# Reading the interface of a minibinder against an AMIN-like domain

The starting design is a 64-residue minibinder with three helices, modelled against the strands and neighbouring loops of an AMIN-like domain-containing protein from the Terrabacteria group. All structures and binding effects described here are computed, and none has been measured.

Target sequence, possibly one domain of the protein: MANVTAVRVSEPVGFDRFVLQFDGPVPKYTVKRQDKPTFPMGASGQTITLSGTAGALVTVHSATESNTYTGSTDMSHTEFLVIKEARLTQDFEGSVSWALGLDHAACMRTFTLTGPSRLIVDFTTATG

Starting binder: NPSFNYSESEAKTIVKQILKKYGIKGVDVSKLSISALRQFIDIYIEYYDDSNLKSKLEEFLKKQ

Folding the sequences together gives this model.
Amino acid sequence: MANVTAVRVSEPVGFDRFVLQFDGPVPKYTVKRQDKPTFPMGASGQTITLSGTAGALVTVHSATESNTYTGSTDMSHTEFLVIKEARLTQDFEGSVSWALGLDHAACMRTFTLTGPSRLIVDFTTATG
Amino acid sequence: NPSFNYSESEAKTIVKQILKKYGIKGVDVSKLSISALRQFIDIYIEYYDDSNLKSKLEEFLKKQ
Repeated sequence: MANVTAVRVSEPVGFDRFVLQFDGPVPKYTVKRQDKPTFPMGASGQTITLSGTAGALVTVHSATESNTYTGSTDMSHTEFLVIKEARLTQDFEGSVSWALGLDHAACMRTFTLTGPSRLIVDFTTATG
Repeated sequence: NPSFNYSESEAKTIVKQILKKYGIKGVDVSKLSISALRQFIDIYIEYYDDSNLKSKLEEFLKKQ
């Protein structure tokens, strides 16, 4: 079980970046792309639609953020080229999910870093 | 890492913007191979959040 300690979005040169930072090794995760920026919200079967025309759902297993993260849970960046919005959609029974509203289906790169432990999800802003 | 397969033209533009952003002078980007351009960008991607990013980019350029 790892705790999320920071959530960040940024626009470096050439890509937009989403980061989940952890107090321990990055747990097992998935990043699933989708054609619409509409996602399940919580356990109730409700849905939420984020800014953008496409989406990605970042899910981390054996994680929570409720004890260690006090920042925003809905980050709107309509000025970004790709990541228009990042929103917490699940923190329940050891699963944390952040939905990403994307301007378009950009090329994606996912990797982890240490010192501190981070899950990185990048979307190119290049036209390719 | 195949997800960011920048063309040579795109890679040159990105590298020029990074050099300007971090105040790195004296670099003729037209003389960098596509391999050097991509390696530079890979360092930027990996170390973007690190305080020593500029020095790592400069160290790489010295070897070119």

The binder's opening loop sets Phe4 against target Phe15, Cys107, Met108, Arg109, Asp122 and Thr124. Its first helix gathers Ile14, Gln17 and Ile18 around target Val13, while its second brings Tyr44 and Ile45 onto target Phe15. Binder Asp42 and Asp49 form salt bridges with target Arg109 and Arg17, respectively.

Each design is made from, and compared with, the baseline: the best design so far.

## F4N and I45Y

How would F4N with I45Y change the interaction with the target?

Result: It is predicted to weaken it greatly. No reliable binding position emerges. Asparagine removes the binder's Phe4 ring and tyrosine adds bulk at position 45, so lost packing or crowding could be responsible.

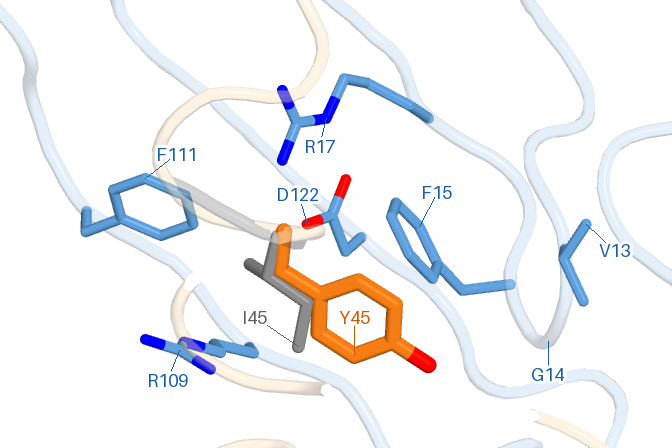
I45Y laid onto the earlier pose near target Phe15, Arg17 and Phe111, with the old side chain gray, the new one orange and target residues blue. The close-ups each come from a single predicted structure, whose polar contacts are dashed; the text follows the consensus of the predictions, so the two can differ.

## D49W

What's the verdict on D49W?

Result: Unfavourable, with much weaker predicted binding. In the binder loop after helix 2, Asp49 pairs with target Arg17. Tryptophan is large and uncharged, which may explain why this design has no convincing placement.

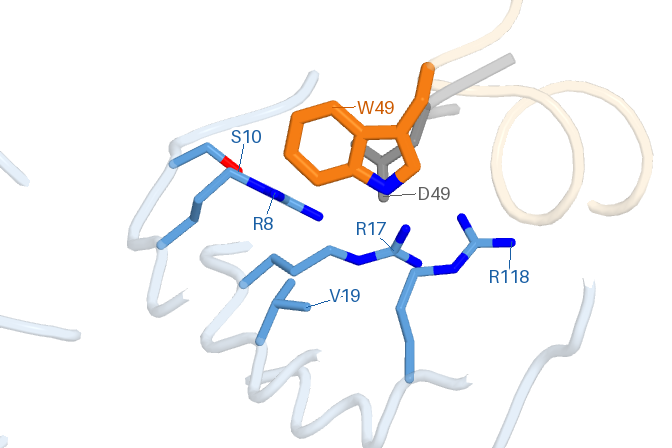
D49W beside target Arg8, Arg17 and Arg118.

## F4T and I45W

Does F4T with I45W improve binding, or is it a liability?

Result: It's a serious predicted liability. The binder again loses its Phe4 ring and gains a large aromatic at position 45, and its docking is again uncertain. The two effects cannot be separated.

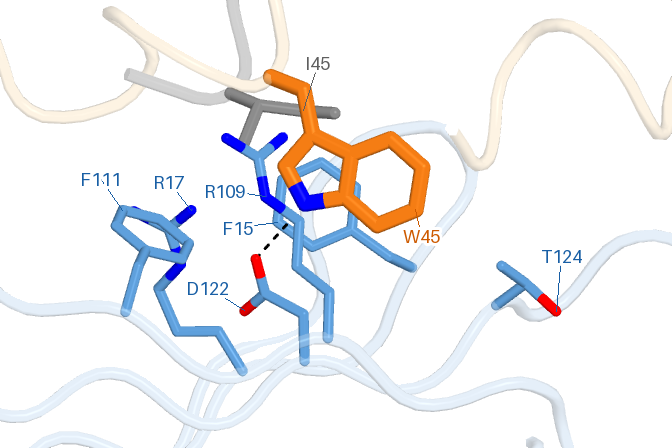
I45W with target Phe15, Arg109 and Phe111.

## E10D and I18L

What is your estimate: does E10D with I18L improve, impair or maintain binding?

Result: It is expected to impair binding severely. In binder helix 1, Glu10 hydrogen-bonds to the backbone of target Gly128, whereas the shorter aspartate meets target Ala126 and Thr127. Binder Leu18 still packs against target Val13, but the bridge from binder Asp49 to target Arg17 disappears. Even conservative replacements can apparently disturb distant contacts.

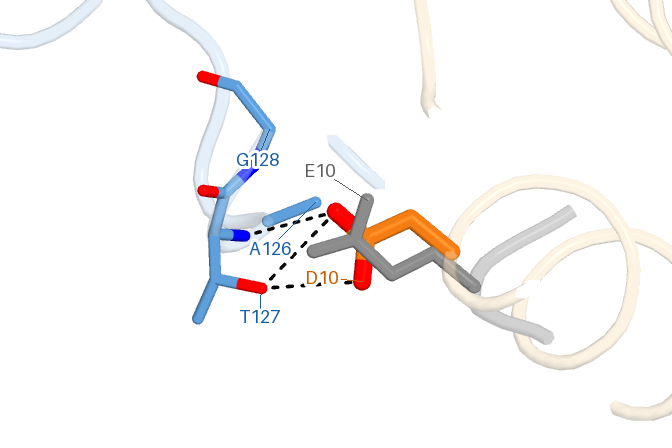
E10D beside target Ala126, Thr127 and Gly128.

## E8D and D50E

Would E8D with D50E leave the binder binding any differently from the baseline?

Result: Yes, more strongly, by prediction. Binder loop residue Asp50 only grazes target Arg118, but Glu50 forms a salt bridge with it, plausibly through its longer reach. Binder position 8 has no lasting contact either way, and binder Asp42 loses its bridge to target Arg109. Neither replacement is tested alone, and both enter the baseline.

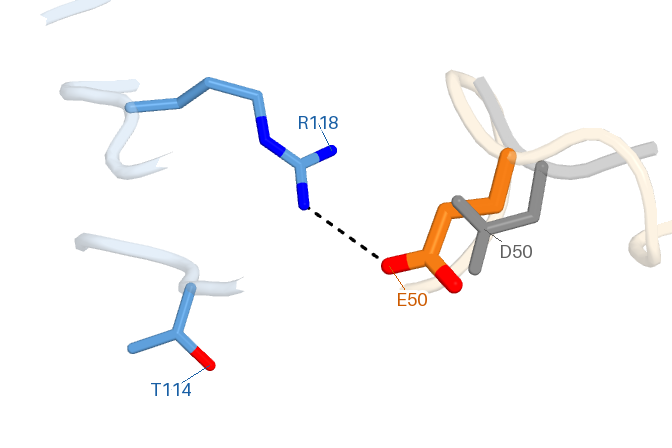
D50E with target Thr114 and Arg118.

## Y44L

Would Y44L tighten or loosen the grip on the target?

Result: Loosen it considerably, in the model. Binder Tyr44 covers target Pro12, Val13 and Phe15 and hydrogen-bonds to the Val13 backbone. Leucine, lacking the ring and hydroxyl, loses Pro12 and that bond, which probably explains the drop. A new bridge from binder Asp49 to target Arg8 does not compensate.

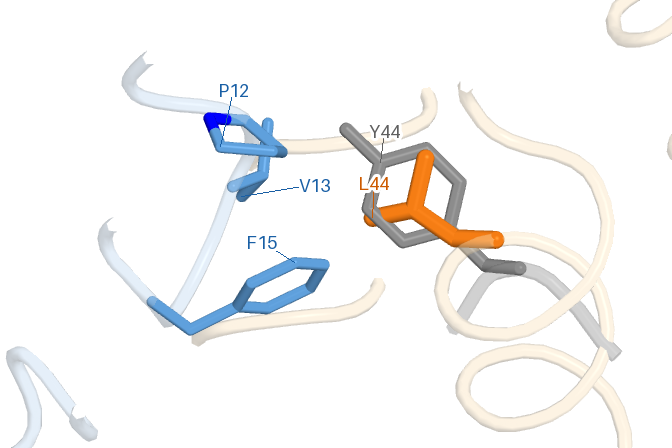
Y44L against target Pro12, Val13 and Phe15.

## N1F and F4Y

How would N1F with F4Y change the interaction?

Result: It would weaken it sharply, according to the prediction. The complex has no dependable arrangement. In the baseline, binder Asn1 makes no steady contact while Phe4 is closely surrounded by the target. That site may lack room for a hydroxyl, though N1F could also contribute.

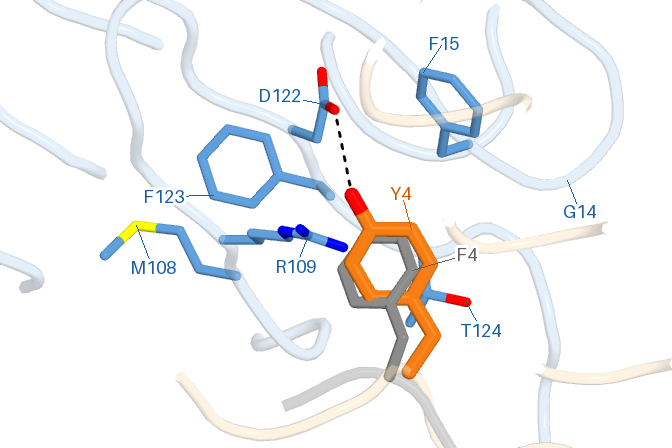
F4Y among target Phe15, Met108, Arg109 and Asp122.

## S3E and E59K

What's the verdict on S3E with E59K?

Result: Unfavourable, with far weaker computed binding. Binder Ser3 brushes target Cys107 and Arg109, and glutamate brushes only Cys107. Position 59, in binder helix 3, has no stable target contact in either form. The contacts do not explain this loss.

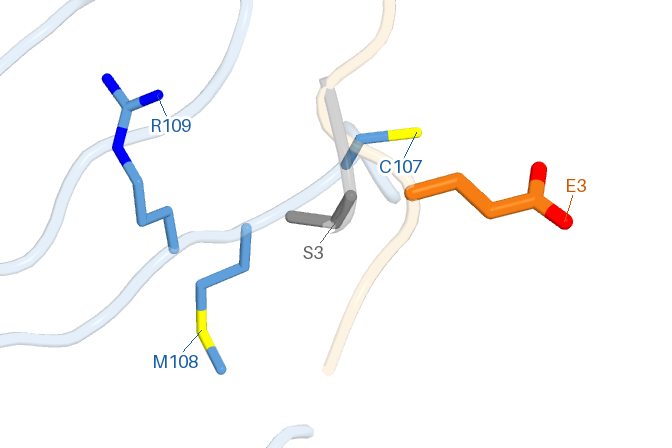
S3E near target Cys107, Met108 and Arg109.

## F4Q and I18W

Does F4Q with I18W improve binding, or is it a liability?

Result: It's predicted to be a major liability. The binder cannot be placed with confidence. Polar glutamine may pack poorly where binder Phe4 sits, and tryptophan may be too large for binder Ile18's place against target Val13.

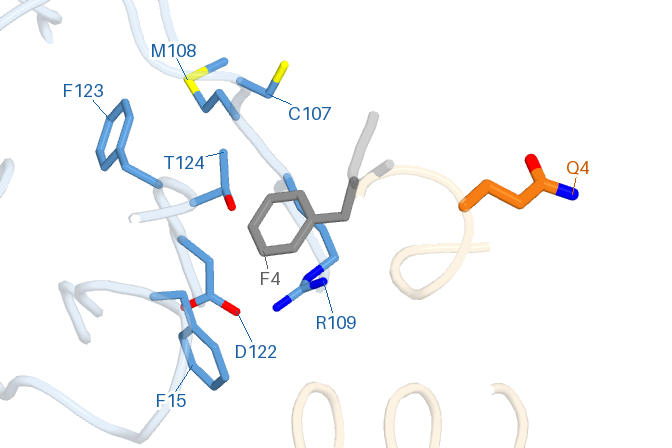
F4Q overlaid on the earlier pose, with target Phe15, Met108, Arg109 and Thr124.

## I45S

Would you estimate that I45S improves, impairs or maintains binding?

Result: It is expected to improve binding. Binder Ile45 lies against target Phe15, Arg109 and Phe111. Serine keeps the Phe15 contact and the backbone hydrogen bond to target Arg17, and adds hydrogen bonds to both arginines. Binder Pro2 also settles against target Arg109 and Phe111. A small hydroxyl seems to be one way to suit this partly polar patch, and Ser45 joins the baseline.

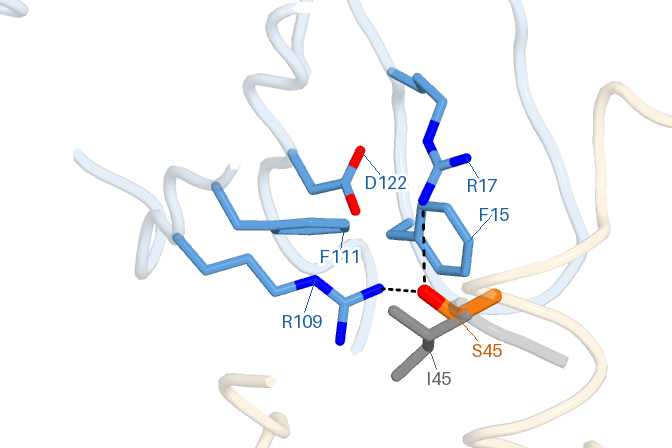
I45S among target Phe15, Arg17, Arg109 and Phe111.

## I18S and E46L

Would I18S with E46L make binding any different from the baseline's?

Result: Yes, modelled binding is much weaker. Shrinking binder Ile18 nearly removes its contact with target Val13, while binder Leu46 only skims target Phe111 and Leu113, little more than glutamate does. Binder Ser45 also loses a hydrogen bond to target Arg17. Poorer nonpolar cover of Val13 is one plausible cause.

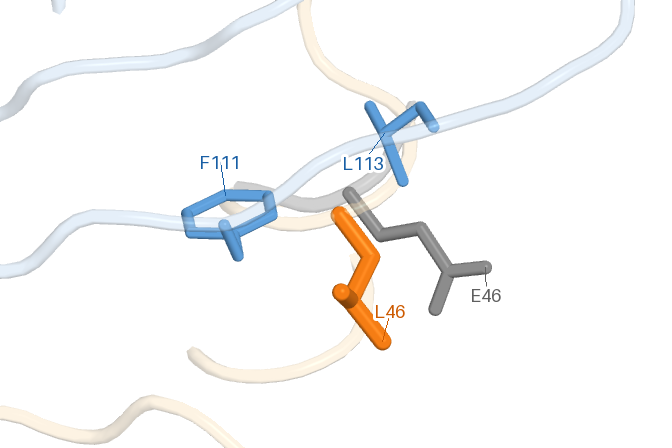
E46L near target Phe111 and Leu113.

## Y6L and I14K

Would Y6L with I14K tighten or loosen the grip?

Result: Loosen it greatly, by prediction. In the baseline, binder Tyr6 hydrogen-bonds to the backbone of target Gly14 and contacts target Ala126, while binder Ile14 rests on target Val13 and Gly14. Losing the ring or placing a charge against this loop could explain why no trustworthy pose remains.

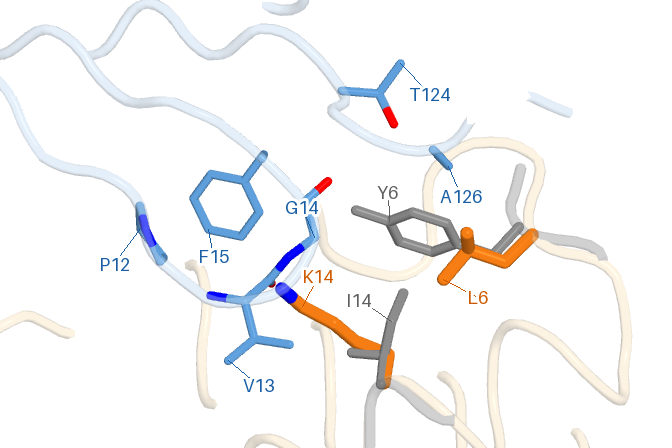
Y6L and I14K overlaid on the earlier pose, near target Val13, Gly14 and Ala126.

## K21R and Y48M

How would K21R with Y48M change the interaction?

Result: It is computed to weaken it substantially. Binder Arg21 packs against target Val13, which lysine scarcely reaches. Binder Met48 keeps tyrosine's contact with target Pro12 and adds target Phe15 and Arg17. However, binder Glu50 loses its bridge to target Arg118. That loss, or the missing rigid ring, may outweigh the added contacts.

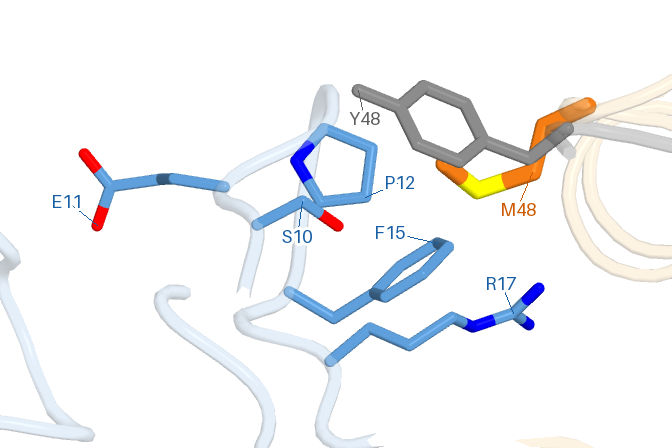
Y48M with target Pro12, Phe15 and Arg17.

## Y22H and S45L

What's the verdict on Y22H with S45L?

Result: Favourable: predicted binding improves. Binder Leu45 gives up serine's side-chain hydrogen bonds, keeps the backbone bond to target Arg17, and packs against target Pro12 as well as Phe15. Leucine's shape may suit this nonpolar side of the patch, although Y22H, with no steady contact before or after, could contribute indirectly.

Elsewhere, binder Asn5, Tyr6 and Glu10 gain packing against target Cys107, Phe15 and Ala126, respectively, while binder Pro2 and Phe4 lose some packing and Tyr6 loses its hydrogen bond. Both replacements enter the baseline.

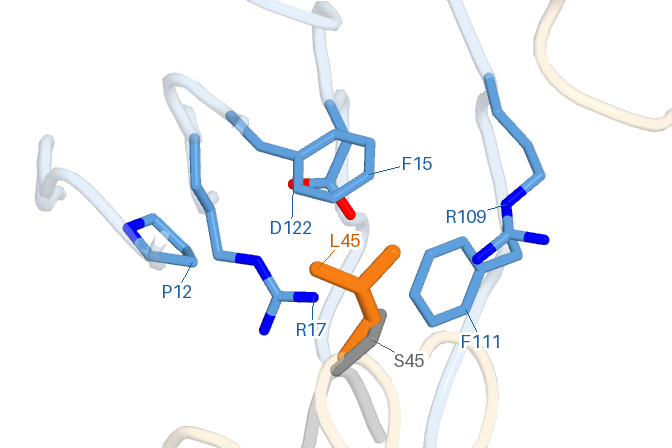
S45L among target Pro12, Phe15, Arg17 and Arg109.

## N5A and I14V

Does N5A with I14V improve binding, or is it a liability?

Result: It's a large liability in the model. Binder Ala5 retains the contact with target Cys107, but binder Val14 hardly reaches target Val13 and loses target Gly14. Binder Phe4 also slips from target Cys107 and Met108, even as binder Tyr6 regains its hydrogen bond. Valine may be too short to replace isoleucine here.

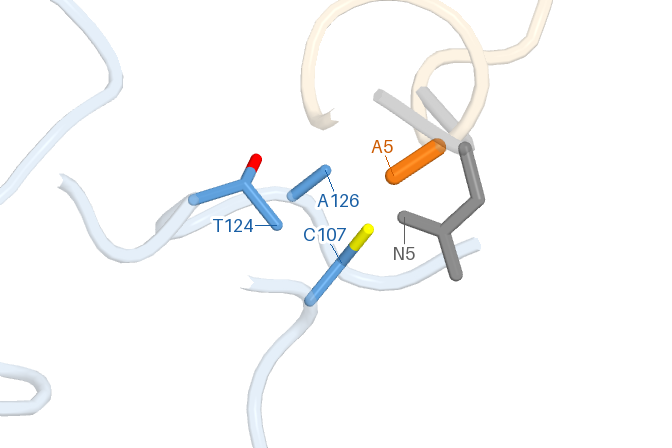
N5A near target Cys107, Thr124 and Ala126.

## E46Q and Y48M

By your estimate, does E46Q with Y48M improve, impair or maintain binding?

Result: It is expected to impair binding greatly. Local contacts change little: binder Gln46 still grazes target Leu113, and binder Met48 still meets target Pro12. Farther away, binder Phe4 loses target Cys107 and Thr124, and binder Ile14 loses target Val13, suggesting that the binder shifts. Both designs containing Y48M fare poorly, though neither isolates it.

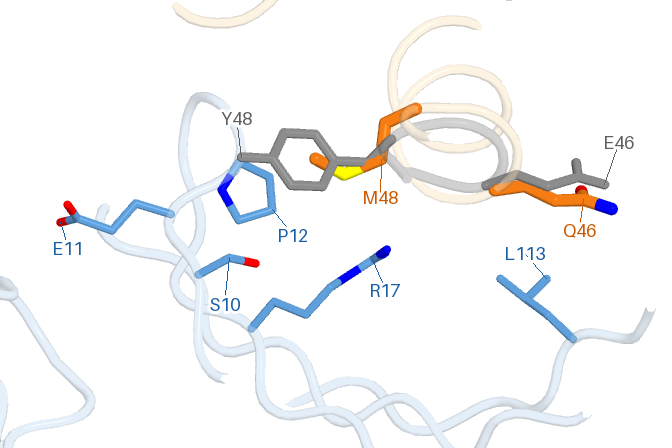
Y48M and E46Q with target Pro12, Arg17 and Leu113.

## Y44G and Y48F

Would Y44G with Y48F leave the binder binding any differently from the baseline?

Result: Yes, far more weakly, by prediction. No clear binding position is found. Glycine removes the binder side chain that holds target Pro12 and Val13, and may destabilize helix 2. That agrees with the Y44L result, but leaves the effect of Y48F unknown.

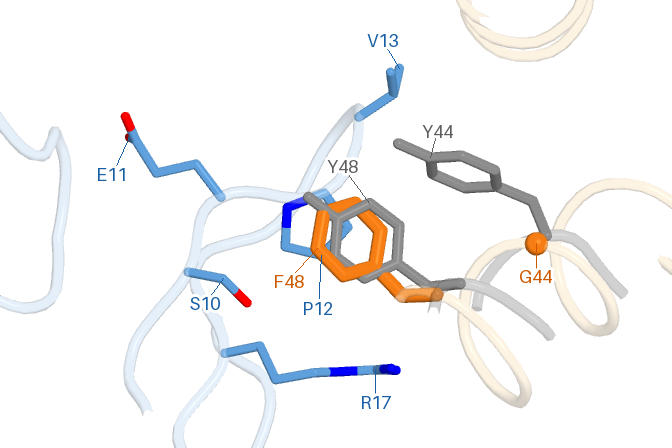
Y48F and Y44G near target Pro12, Val13 and Arg17.

## The final design

The best design is the one produced by Y22H with S45L. It differs from the start by E8D, Y22H, I45L and D50E, and is predicted to bind far better, with a confidently modelled interface.

Final binder: NPSFNYSDSEAKTIVKQILKKHGIKGVDVSKLSISALRQFIDIYLEYYDESNLKSKLEEFLKKQ

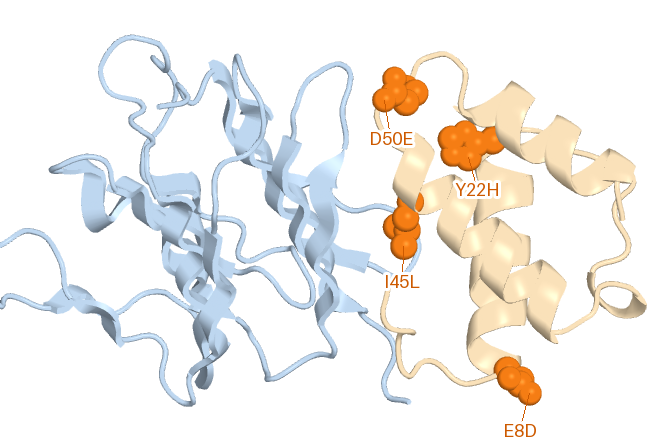
The whole final complex, with the target pale blue, the binder pale orange and side chains that differ from the start as orange spheres.

## What this target wants from a binder

The predictions favour nonpolar cover over the target's Pro12 to Phe15 stretch. Binder Tyr44 supplies both a ring and a hydrogen bond there. Paired replacements also suggest keeping binder Ile14 and Ile18 on target Val13, binder Tyr48 on target Pro12, and binder Phe4 between target Phe15 and Arg109, with binder Tyr6 nearby. At binder position 45, serine is favoured over isoleucine, and leucine, alongside His22, does better still.

Around this core, the predictions favour acidic binder residues: Asp49 facing target Arg17, Glu50 reaching target Arg118, and Glu10 hydrogen-bonding to the end of the target chain.

They argue against removing the binder's Tyr44 ring or exchanging its Asp49 for a bulky, uncharged residue. Less directly, they discourage polar replacements for binder Phe4, large aromatics at position 45, methionine at 48, and changes of size, shape or charge at 14 and 18.